Client: This site looks mostly greasy, with leucines and aromatic rings spread over helices and a strand whose backbone needs hydrogen-bond partners. How does a binder satisfy both? The target is a substrate binding domain-containing protein from Vibrio, and I have a 93-residue minibinder.

Target: MISRPLALCRSVLCAAPSYLKENGYPNSLEDLQSHNCITHIAGVFRHYRFTRNGEIVEYQVAGNLQTNETEVLRRAVISGAGIGMLPTYYVGDDLRGGKLISVLPQEEPEVLGIHAVYLSRQFQPVSLRLLVDFLVERFGGDIPPWESRLTVNK

Starting binder: QHVSDEAWLLFDLFIMALRRGDDVDVDVRPLDPDDDDPDVRPFQVTLRVGRRTLAYLVEVRPDNVMITRAGTVDDDGNVHYKDPWLELILRPQ

The two are predicted to dock like this:
Amino acid sequence: MISRPLALCRSVLCAAPSYLKENGYPNSLEDLQSHNCITHIAGVFRHYRFTRNGEIVEYQVAGNLQTNETEVLRRAVISGAGIGMLPTYYVGDDLRGGKLISVLPQEEPEVLGIHAVYLSRQFQPVSLRLLVDFLVERFGGDIPPWESRLTVNK
Amino acid sequence: QHVSDEAWLLFDLFIMALRRGDDVDVDVRPLDPDDDDPDVRPFQVTLRVGRRTLAYLVEVRPDNVMITRAGTVDDDGNVHYKDPWLELILRPQ
Repeated sequence: MISRPLALCRSVLCAAPSYLKENGYPNSLEDLQSHNCITHIAGVFRHYRFTRNGEIVEYQVAGNLQTNETEVLRRAVISGAGIGMLPTYYVGDDLRGGKLISVLPQEEPEVLGIHAVYLSRQFQPVSLRLLVDFLVERFGGDIPPWESRLTVNK
Repeated sequence: QHVSDEAWLLFDLFIMALRRGDDVDVDVRPLDPDDDDPDVRPFQVTLRVGRRTLAYLVEVRPDNVMITRAGTVDDDGNVHYKDPWLELILRPQ
């Protein structure tokens, strides 16, 4: 069994300028307790996860909206409903364009690795090899394409 | 168990990666869940690349994404599947 890394998946804690004007900027994770924090549906408790000193820290948050659809979460945050944790691939243009502002940029949301797992010792059909080749090419490894576009380039 | 947020994110990233660039046309069609496996969300994903059309049966599962069948589509629209095994997962760094 082979595990092949394809890319890193990073997230950003963000909010619309209008939300921040009305509610202020959080300056610490503790300040999130006074904010409306929008989350994905996940079990009984709602958490944001961060990396500190090489360890994952879960921070419980509260808010008036939970959803299992990333686009619903994005639209709610852009509309000024609250703070959200969103993948950079999804909101890079919103950050560049100013629809969203990064909050608590000193904190590092949990970074996940995207991996393809397959059996190397079997004949693989051409269609599968092509799929893997596409994924490898398009994910970009350590610096995914959606994060390269967080620069001034187009 | 229900499909996790992480599995849906992984599926979204998978589709987004395939759709990058002008050289591939990606069609995503949800399929009816199997009554015996209601926590699995199946999709047919079709890629058009040049003259070639590729088709994949992709399952979004509670904790991962599985490509359970992969094949080519002939000129008559028939899919010639093989049974590969490819799993996409998210891992902590």

Consultant: Every structure and binding verdict here comes from computation, not experiment. In the starting model, the binder's first helix lies against target Y89, L131, L135 and F139, while its last strand pairs with the target backbone from V111 to V117. Each variant mutates the binder and is compared with the best design so far.

Client: Does M16→R/V60→L make it a weaker binder?

Consultant: No, a stronger one by prediction, so both mutations carry forward. In the first helix, M16 rests on target Y89 and W146. Arginine gives up W146 but stays against Y89 and hydrogen-bonds to it, which may suit a ring bearing a hydroxyl. Position 60, in the third strand, has no lasting target contact either way, though its share of the gain cannot be separated.

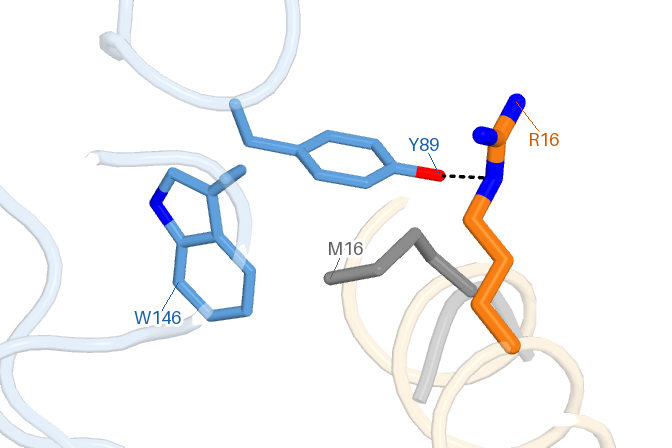
M16→R beside target Y89 and W146, with the old side chain gray, the new one orange and target residues blue. Each close-up shows one of several predicted models, with close polar atoms joined by dashes; the text follows the consensus of the predictions, so the two can differ.

Client: What happens to binding with F14→M/Q93→L?

Consultant: It likely stays put, so neither is kept. Helix residue F14 touches target L131 and L135, whereas methionine holds only L135. At the binder's tail, leucine keeps glutamine's contacts with target L8, V111 and L112 but loses a hydrogen bond to the G113 backbone. Both replacements are hydrophobic, which may explain the tolerance.

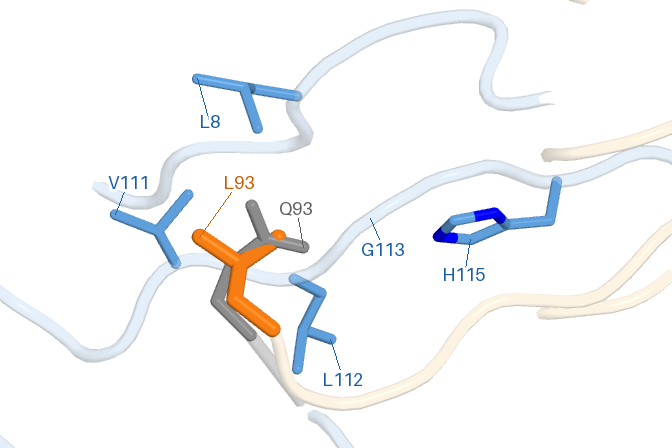
Q93→L with target L8, V111, L112, G113 and H115.

Client: With F14→D/K82→H, does the binder become less sticky?

Consultant: Yes, far less in the prediction, and the pair is dropped. No reliable bound arrangement emerges, so new contacts cannot be read. Aspartate would put a charge where F14 meets target L131 and L135, a plausible cause. But K82, in the fifth strand against target P125, changes too.

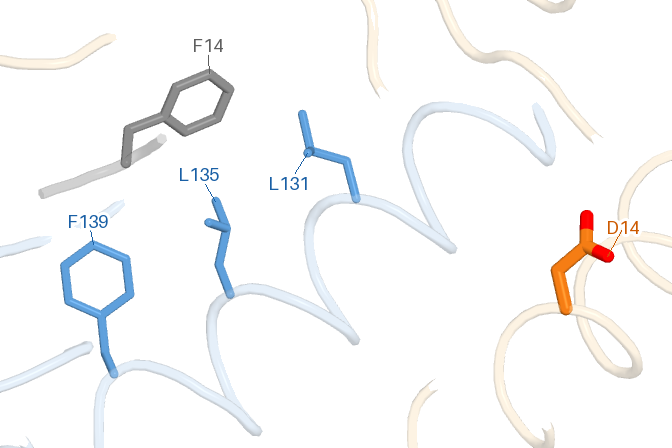
F14→D, with the variant laid onto the earlier design's pose, near target L131, L135 and F139.

Client: How would R52→H/E87→M change the interaction?

Consultant: It likely wouldn't, and we keep neither. R52, in the third strand, only grazes target V126 and L130, and histidine makes no lasting contact. In the last strand, position 87 retains its backbone hydrogen bond with target V117. Methionine adds packing there, without evident benefit.

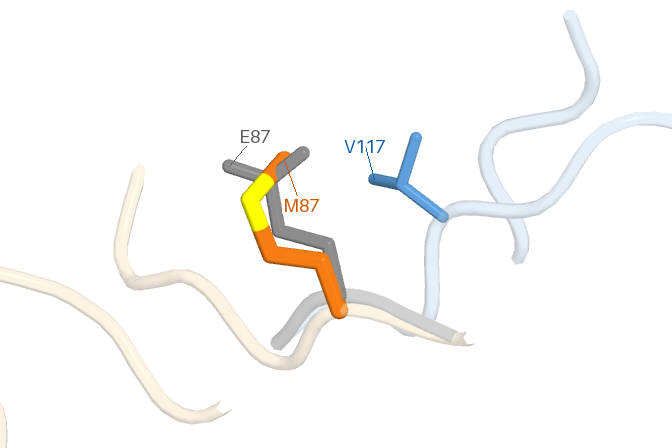
E87→M beside target V117.

Client: I only have budget for variants that improve binding. Does D5→A qualify?

Consultant: It qualifies: predicted binding goes up, making this the best design so far. Early in the first helix, D5 hydrogen-bonds to target T70 and its backbone. Alanine surrenders those bonds and nestles against target H40 and F45, while binder L9 regains contact with target P87. Perhaps the bonds do not repay the cost of stripping water from a carboxylate.

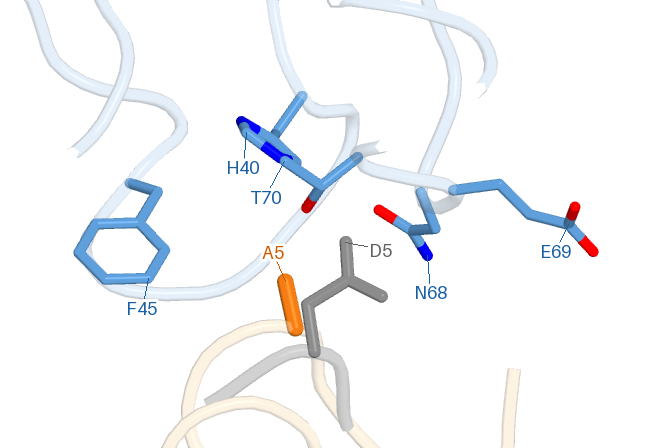
D5→A with target H40, F45, N68, E69 and T70.

Client: Comment on whether F14→M/Y56→L favours or disfavours binding.

Consultant: It disfavours binding in the model and is set aside. Methionine now merely brushes target L135 and F139, losing F14's hold on the leucines. In the third strand, Y56 lies against target S127 and L131 and hydrogen-bonds to the S127 backbone, while leucine just skims L131. Both changes thin the cover over one target helix, so this variant cannot apportion the loss.

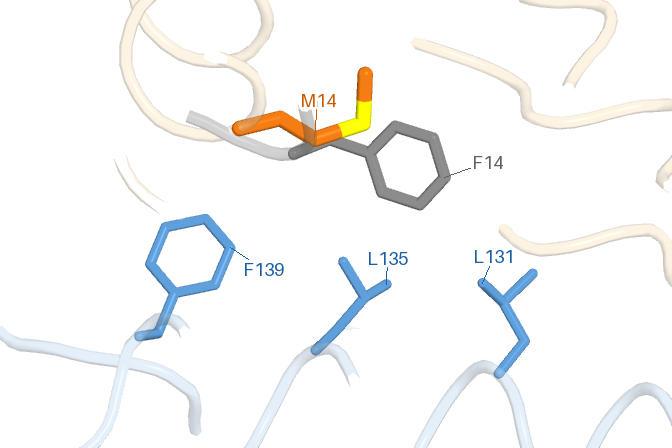
F14→M near target L131, L135 and F139.

Client: Does Y56→L alone make it a weaker binder?

Consultant: Yes, it is predicted to be weaker, so tyrosine stays. Leucine makes no lasting contact with the target. It is shorter and lacks a hydroxyl, which suggests that this position needs reach to meet target L131 and a polar tip for the S127 backbone.

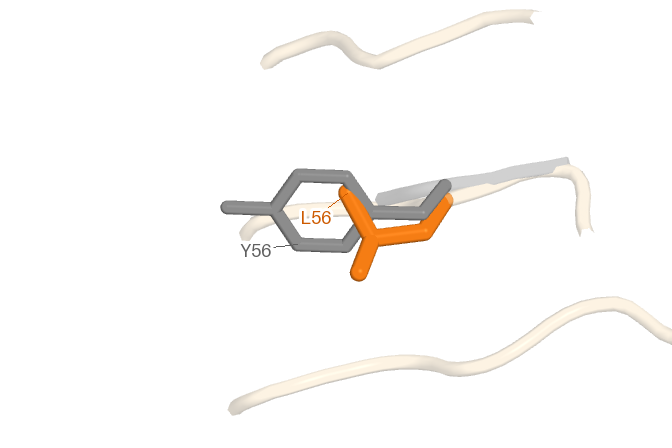
Y56→L, with the old binder laid onto the new pose and no target residue close enough to draw.

Client: What happens to binding with E6→Q?

Consultant: It likely goes down, so glutamate stays. From the first helix, E6 lies against target G43, V44 and F45 and hydrogen-bonds to the V44 backbone. Glutamine, despite its similar size, holds none of these contacts. A charged carboxylate may be the better acceptor for that backbone, so removing an acid can help at one position and hurt at the next.

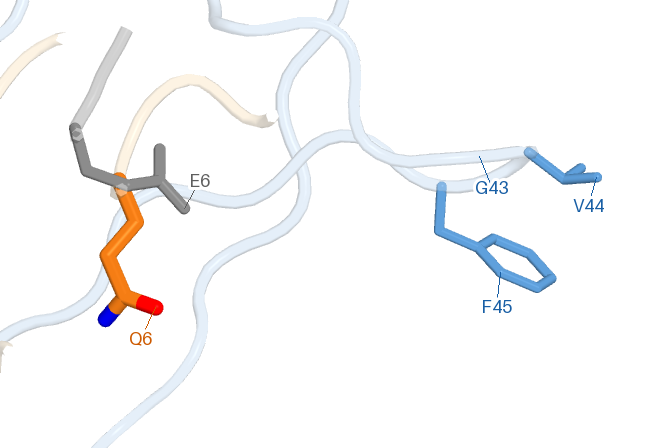
E6→Q with target G43, V44 and F45.

Client: With L86→E/Q93→N, does the binder become less sticky?

Consultant: Yes, the prediction is far worse, and both are discarded. L86, in the last strand, sits against target Y118 and L128, whereas glutamate hardly reaches L119. At the tail, asparagine leaves target L8, V111 and L112 for H115 and a backbone bond with G113. The whole binder shifts. I suspect the charge entering a greasy patch, but neither mutation is isolated.

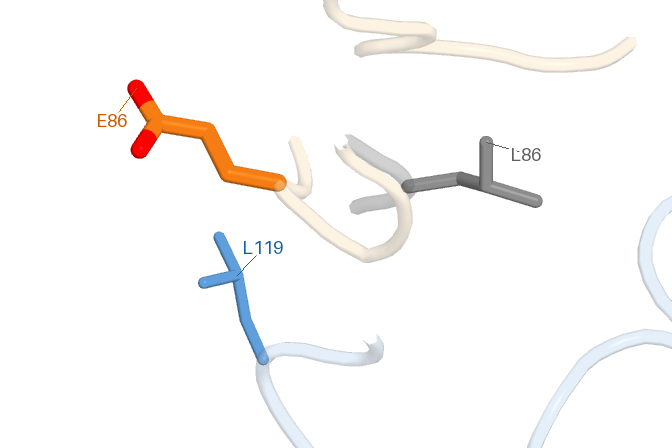
L86→E, with the old binder laid onto the new pose, near target L119.

Client: How would L9→W/P84→T change the interaction?

Consultant: It is expected to strengthen it, and both join the best design so far. Helix residue L9 touches target F45, P87, Y89 and Y90. Tryptophan keeps P87 and Y89, trades the others for C9, and hydrogen-bonds to T70. Its broad ring and NH group plausibly suit this mixed surface. In the loop before the last strand, threonine touches target P125 and L128 just as proline does, but it may still contribute.

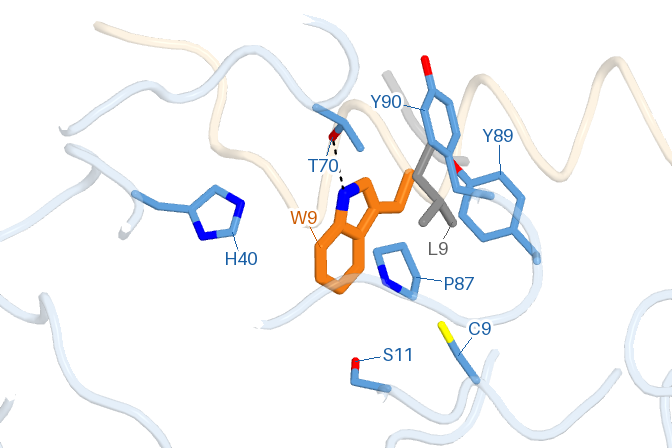
L9→W with target C9, S11, H40, T70, P87, Y89 and Y90.

Client: Is D12→I/E87→V worth my budget?

Consultant: It isn't: modelled binding goes down, so we leave both out. Helix residue D12 touches and hydrogen-bonds to target Y89, and isoleucine loses that contact altogether. Valine at 87 preserves the backbone bond with target V117. The lost polar partner for Y89 seems the likelier cause, though the mutations come together.

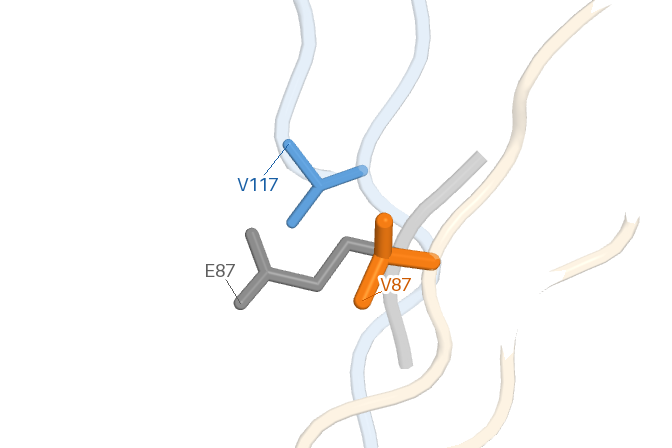
E87→V beside target V117.

Client: Does V24→I/W85→V favour or disfavour binding?

Consultant: Neither, by prediction, so the design stands. At loop position 24, isoleucine keeps valine's contact with target F134 and adds R138. Loop residue W85 rests on target M1, V117 and Y118, which valine only grazes. Either that ring contributes little or the two changes offset each other.

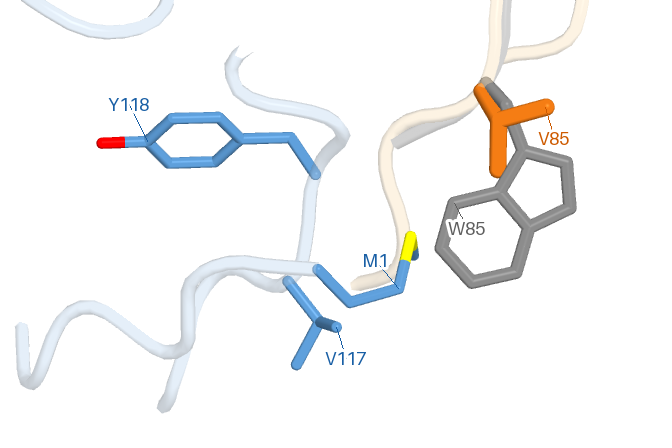
W85→V with target M1, V117 and Y118.

Client: Does T68→I make it a weaker binder?

Consultant: No, computed binding is about the same, and threonine stays. Neither side chain at this fourth-strand position holds on to the target, so the extra hydrophobicity apparently finds no partner.

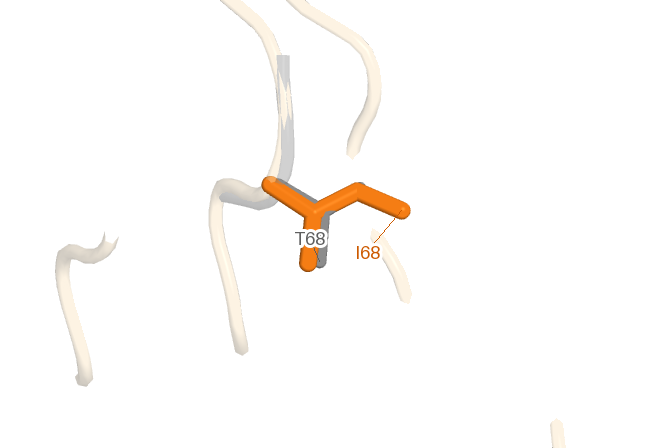
T68→I, with no target residue close enough to draw.

Client: What happens to binding with K82→S/W85→V?

Consultant: It likely stays put, and neither is adopted. Serine touches target P125 as lysine does, while valine again makes only glancing contact around target V117 and Y118. With a different companion mutation giving the same result, W85 looks dispensable despite its size.

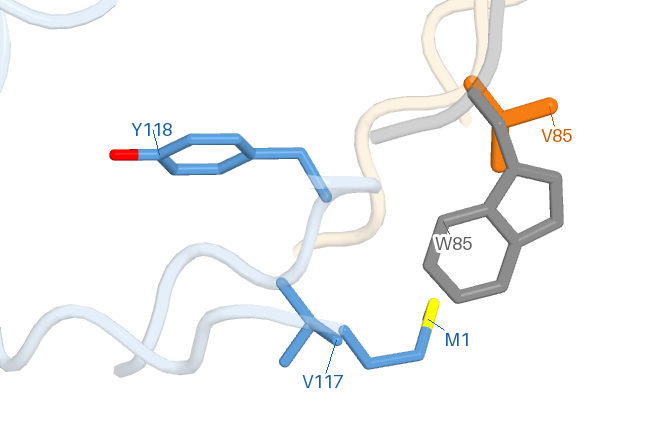
W85→V near target M1, V117 and Y118.

Client: With R16→K/L47→M, does the binder become less sticky?

Consultant: No, about equally sticky in the model, so nothing carries forward. Lysine lies on target Y89 as arginine does; arginine's earlier hydrogen bond is already absent from the best design so far. In the second strand, methionine takes over leucine's contact with target F134. Both swaps conserve the chemistry, which probably explains the result.

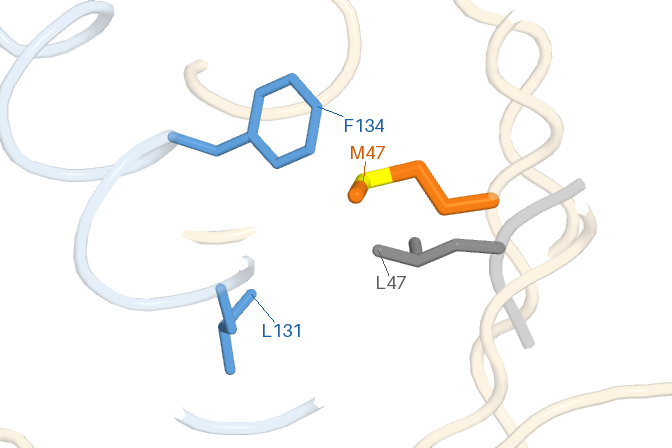
L47→M with target L131 and F134.

Client: How would K82→S alone change the interaction?

Consultant: It likely wouldn't, and lysine stays. The contact with target P125 survives, suggesting that it needs neither a long side chain nor a positive charge.

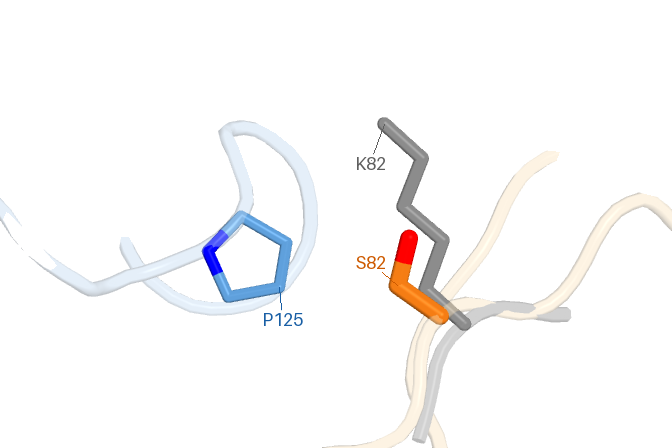
K82→S beside target P125.

Client: Which design is best overall?

Consultant: The one carrying D5→A/L9→W/M16→R/V60→L/P84→T. Its predicted binding is far better than the starting binder's, and the interface is modelled with confidence.

Final binder: QHVSAEAWWLFDLFIRALRRGDDVDVDVRPLDPDDDDPDVRPFQVTLRVGRRTLAYLVELRPDNVMITRAGTVDDDGNVHYKDTWLELILRPQ

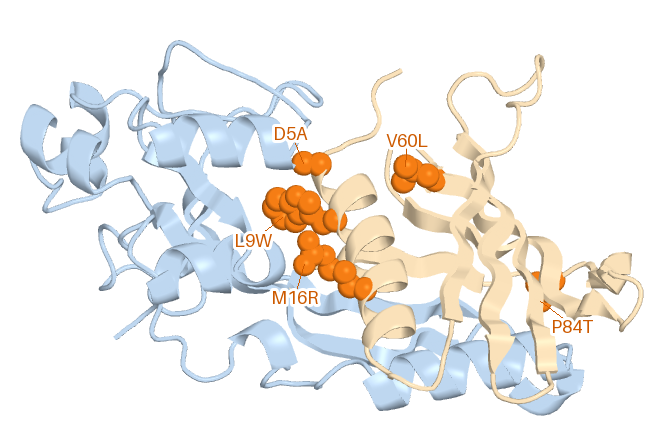
The whole final complex, with the target pale blue, the binder pale orange and side chains that differ from the start as orange spheres.

Client: So what does this target want from a binder?

Consultant: The predictions favour a hydrophobic centre with well-placed polar groups. Binder F14 and L18 cover target L131 and L135; V24, L47 and V49 surround F134; and L86 meets Y118 and L128. Binder Y56 supplies both a ring and a hydroxyl near target S127. The last strand pairs through its backbone, which probably explains why methionine and valine both preserve the bond at 87.

Along the binder's first helix, they favour small, neutral alanine at 5, tryptophan at 9, and aspartate at 12 with arginine or lysine at 16 beside target Y89. Support for the last three positions comes from paired mutations. Glutamate is preferred to glutamine at 6, although its contacts do not persist in the final model.

They argue against leucine at 56 and, with less certainty about the cause, against acids at 14 or 86 and isoleucine at 12. The substitutions at 68 and 85, and serine at 82, bring no predicted gain.